Side-chain substitutions in a nanobody against nucleocapsid protein

Nucleocapsid protein target sequence: MSHIDRMQVELRDLTDKIVALDSFIGGSPIFPQLEFAQQELMVQQLDAMKAYQLILSARIDLAIETE

Starting nanobody sequence: EVQLVESGGGLVQPGGSLRLSCAASGFSDFSDAAIHWVRRAPGKGEELVARINLGDGKTYYADSVKGRFTISADISKNTAYLQMNSLRVEDTAVYYCARVGDSRGGYILSFYEIHWGQGTLVTVSS

The site follows a target helix from Q8 to G27, taking in the S28 to I30 loop and a helical stretch from K50 to D61. It mixes nonpolar V19, A20 and F24 with acidic D16 and D22. All structures and binding outcomes here are computed rather than measured. Each variant is built on the best design so far, called the reference, and compared with it. Substituted residues always belong to the nanobody, and their contact partners to the target.

The first variant changes R to L at position 51 in CDR2 and G to A at 106 in CDR3. R51 forms a salt bridge with target D22, while G106 grazes L21, F24 and M42. The modelled complex seems far more loosely bound. No reliable pose emerges, but leucine's inability to pair with aspartate is a plausible cause.

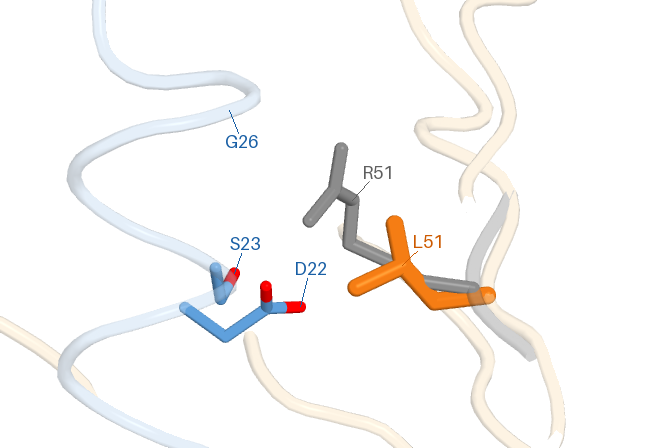
R to L at position 51, overlaid on the reference pose, with the old side chain gray, the new orange, and target D22, S23 and G26 blue. In every panel, a dashed line is a polar contact in that particular model; the text follows the consensus of the predictions, so the two can differ.

N to S at position 53 accompanies G to R at 106 and Y to R at 112. N53 hydrogen-bonds to the target's G26 backbone, and Y112 rests against D16 and A20. These substitutions are predicted to disfavor complex formation. The pose is uncertain, though two arginines may suit these largely nonpolar surroundings poorly.

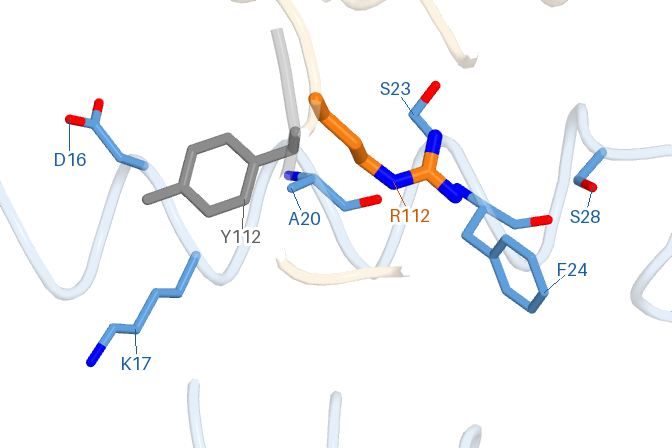
Y to R at position 112, near target D16 and A20.

Another variant combines V to E at position 100, Y to D at 107 and Y to H at 112. V100 touches target V19 and S23, and Y107 meets L34, Q38 and M42. Predicted affinity declines. Without a dependable pose, repulsion between the new carboxylates and the acidic helix remains conjecture.

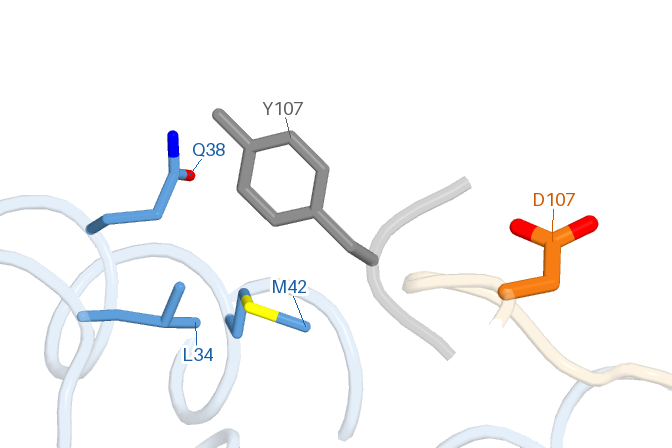
Y to D at position 107, overlaid near target L34, Q38 and M42.

R to M at position 51 and Y to V at 107 replace the partners of target D22 and the patch around Q38. The computed outcome is a greatly destabilized complex. Its geometry is unresolved, but methionine, although long, lacks the charge for a salt bridge.

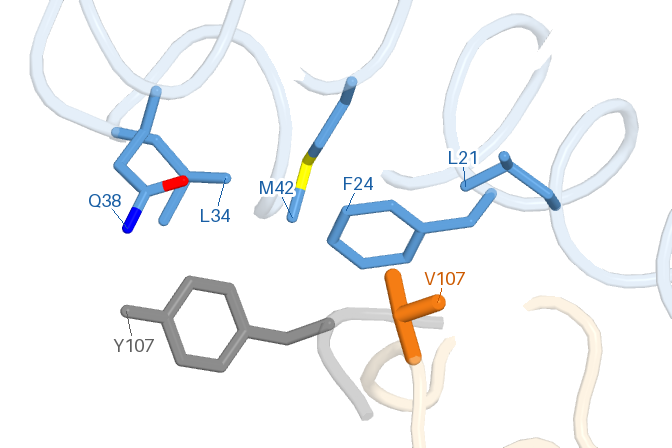
Y to V at position 107, near target L34, Q38 and M42.

R to Y at position 51, V to N at 100 and Y to N at 112 alter contacts with target D22, V19 and A20, respectively. Together they sharply weaken predicted binding. No placement is trustworthy, although losing both charge and nonpolar surface could explain this.

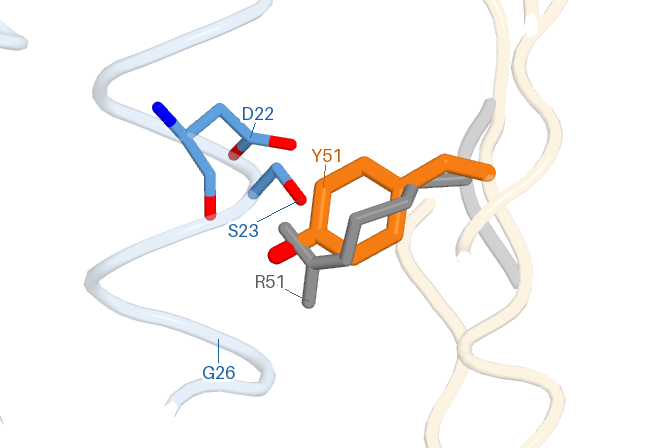
R to Y at position 51, overlaid near target D22.

Within CDR3, S to I at position 103 joins L to P at 109. S103 only brushes target F24, whereas L109 lies against L21 and M49. The modelled complex seems more tightly bound, and this variant becomes the reference. I103 reaches G27, and P109 covers A20, L21 and F24. Nanobody Y107 gains target I30, and Y112 trades D16 for F24. Proline's rigid ring may settle the loop on the nonpolar patch, though neither substitution is tested alone.

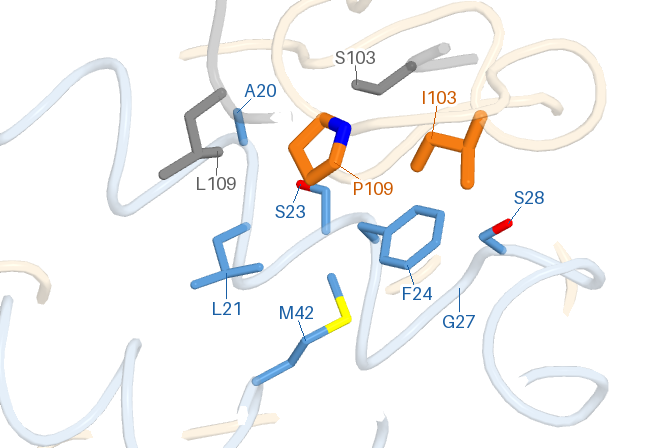
L to P at position 109 and S to I at 103, near target A20, F24 and G27, with the old binder overlaid on the new pose.

R to H at position 51 comes with I to H at 114, where isoleucine contacts target D16 and V19. The pair is predicted to disfavor complex formation strongly. The pose is undetermined, but histidine, polar and mostly neutral, probably replaces neither arginine's charge beside D22 nor isoleucine's hydrophobic fit.

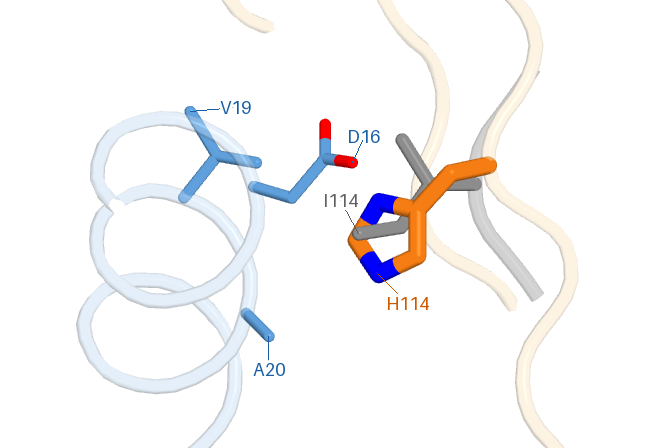
I to H at position 114, overlaid near target D16 and V19.

F to Y at position 30, a CDR1 site without persistent contacts, is paired with I to F at 114, opposite target V19. Predicted affinity declines steeply. No convincing pose results, though an aromatic ring may be too bulky at 114.

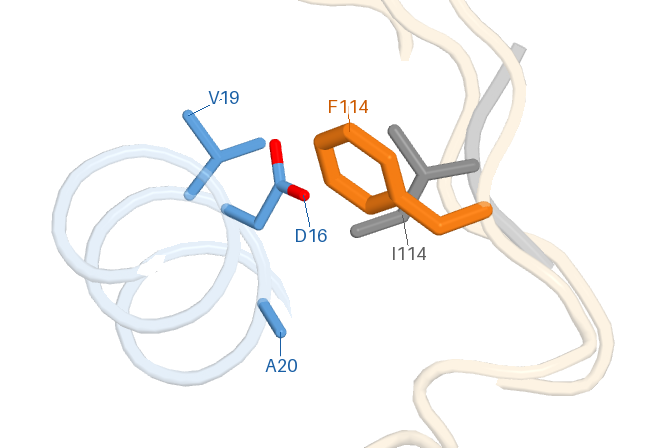
I to F at position 114, near target D16, V19 and A20.

V to I at position 100 and P to I at 109 change residues lying along the target helix from V19 to F24. The computed outcome is a less stable complex. I100 touches V19 and A20, and I109 keeps L21 and F24, but nanobody Y107 and Y112 lose I30 and F24, respectively. Added bulk or lost rigidity may displace the loop.

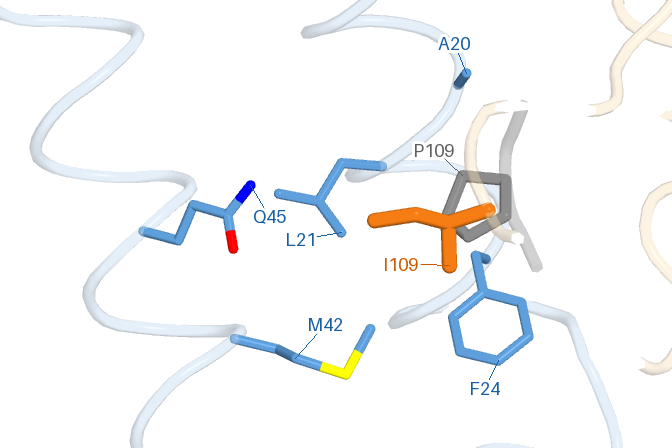
P to I at position 109, near target A20, L21 and F24.

R to H at position 51, facing target D22, now accompanies Y to K at 112, where tyrosine covers A20 and F24. The pair weakens predicted binding. H51 offers D22 a hydrogen bond in place of the salt bridge, K112 finds no lasting partner, and CDR3 contacts rearrange. Losing either the ion pair or the aromatic packing could be responsible.

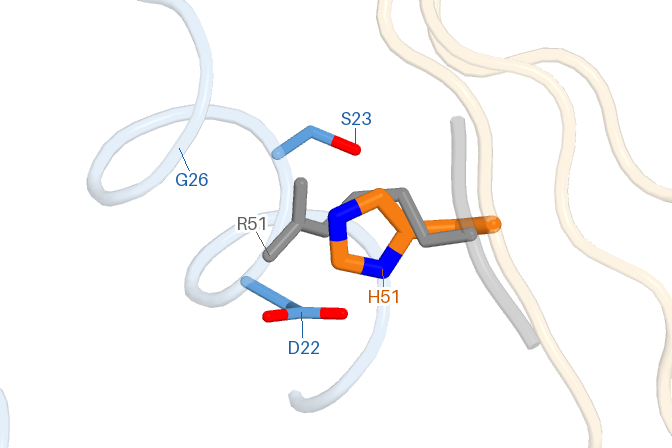
R to H at position 51, near target D22.

A to Y at position 34 in CDR1 is combined with Y to G at 107. A34 scarcely reaches target S23, and Y107 leans on I30. The modelled complex seems more tightly bound, making this the reference. Y34 lies against S23 and G27 and hydrogen-bonds to the backbones of G27 and S28. These contacts plausibly outweigh the packing lost at 107, where glycine only skims the target.

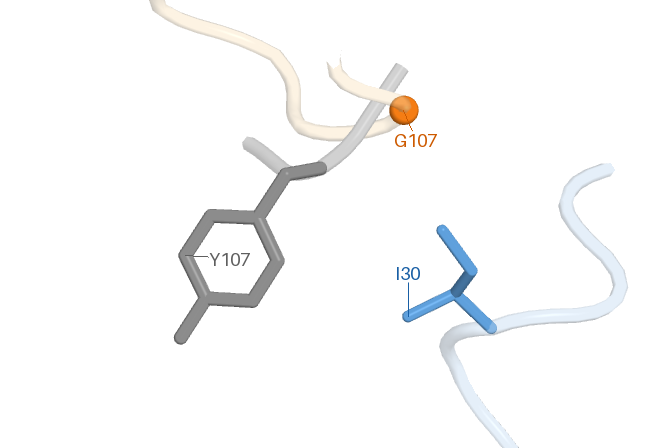
Y to G at position 107, near target I30.

N to I at position 53 and G to Y at 107 replace residues in glancing contact, N53 with target G27 and G107 with F24, S28 and I30. The pair is predicted to disfavor complex formation strongly. I53 meets G27 and Y107 meets F24, while nanobody V100 loses V19 and R51 loses S23. Accommodating the new side chains may disturb the central interface.

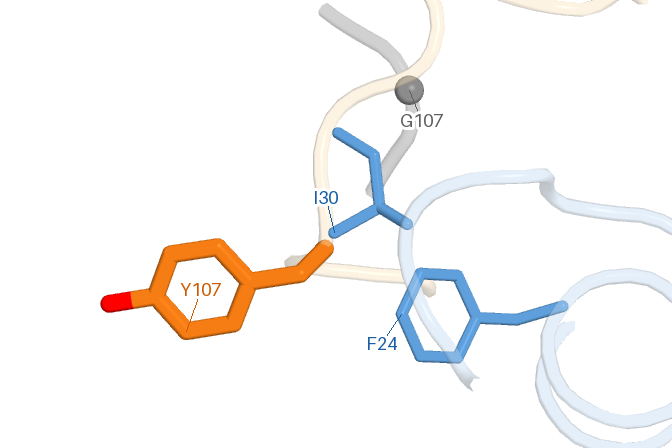
G to Y at position 107, near target F24 and I30, with the old binder overlaid on the new pose.

The same substitutions, N to I at position 53 and G to Y at 107, are joined by I to S at 103, where isoleucine now has no consistent contact. Predicted affinity improves, and all three enter the reference. I53 covers target G26 and G27, while Y107 lies on P29 and I30 and makes a backbone hydrogen bond to S28, although nanobody Y34 loses its hydrogen bonds. Only position 103 distinguishes this variant from the preceding one. Serine also lacks a steady partner, so it probably acts indirectly, letting CDR3 seat Y107 on the target loop.

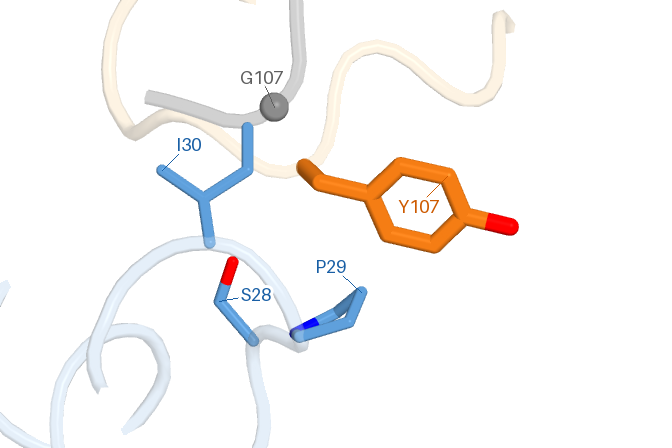
G to Y at position 107, near target S28, P29 and I30.

V to F at position 100 accompanies I to T at 108. V100 sits against target V19, and I108 brushes F24 and I30. The computed outcome is a much less stable complex. No pose is secure, but phenylalanine may crowd the helix.

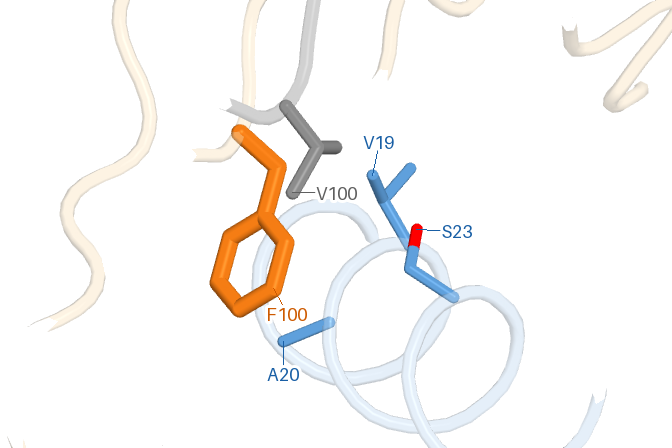
V to F at position 100, near target V19, A20 and S23.

R to Y at position 51, I to W at 108 and P to L at 109 replace the partner of target D22 and two neighbors of F24. They greatly weaken predicted binding. With no reliable structure, the effects of lost charge, added bulk and a freer backbone cannot be separated.

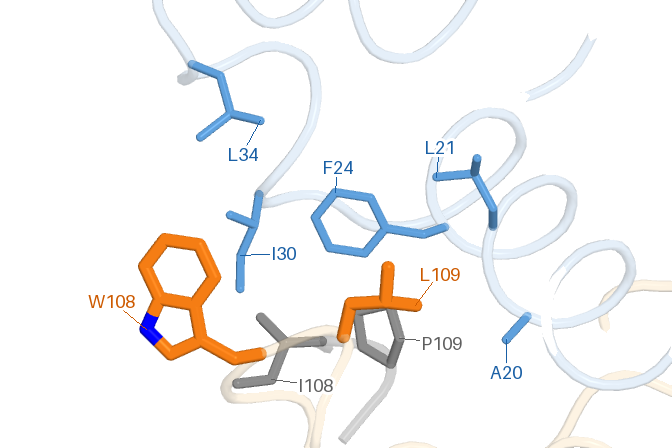
P to L at position 109 and I to W at 108, near target F24 and I30.

Y to F at position 107 and P to R at 109 alter the residues resting on the target loop and on F24. The modelled complex seems far more loosely bound. Its arrangement is unclear, though placing a charge on a nonpolar patch looks more disruptive than removing a hydroxyl.

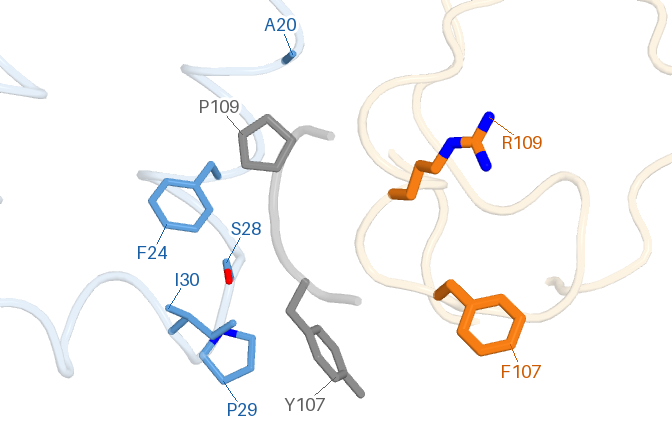
Y to F at position 107 and P to R at 109, overlaid near target F24, P29 and I30.

V to Y at position 100, against target V19, is paired with Y to F at 112, against A20 and F24. The pair is predicted to disfavor complex formation heavily. Y100 spans V19, A20 and S23, but F112 disengages, and nanobody Y107 and P109 lose I30 and F24, respectively. A large ring at 100 may lever CDR3 away.

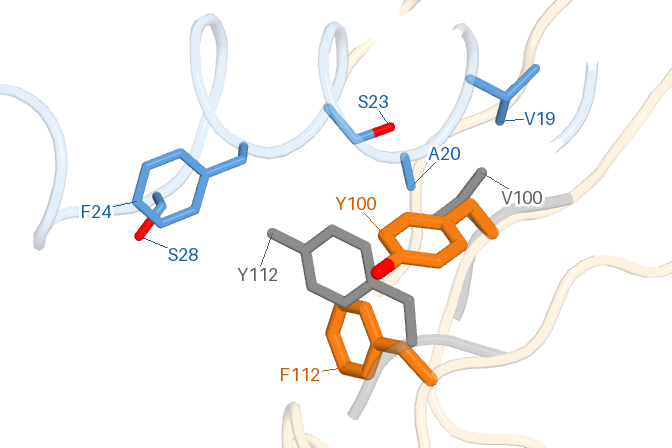
V to Y at position 100 and Y to F at 112, near target V19, A20 and F24.

The best design is predicted to bind far better than the start. Its net substitutions are A to Y at position 34, N to I at 53 and L to P at 109.

Final nanobody sequence: EVQLVESGGGLVQPGGSLRLSCAASGFSDFSDAYIHWVRRAPGKGEELVARIILGDGKTYYADSVKGRFTISADISKNTAYLQMNSLRVEDTAVYYCARVGDSRGGYIPSFYEIHWGQGTLVTVSS

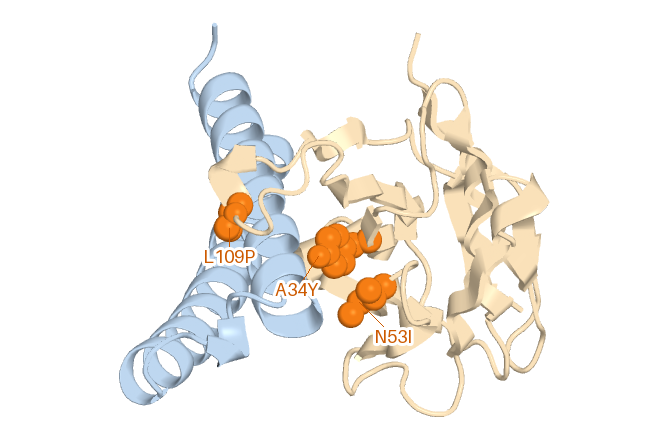
The final complex, with the target pale blue, the nanobody pale orange and side chains differing from the start as orange spheres.

The predictions favor a binder that pairs R51 with target D22 and covers V19 with the modest aliphatic side chains of V100 and I114. They favor rigid P109 and aromatic Y112 against F24, Y34 and hydrophobic I53 at the helix end near G27, and Y107 on the target loop, supported by a small serine at 103. Framework residues E46, Y60 and W116 add hydrogen bonds to target T15, K50 and D16, but are never varied. Although most evidence comes from combined substitutions, the predictions argue against removing the charge at 51, placing polar or aromatic residues at 100 or 114, and introducing positive charge at 109 or 112.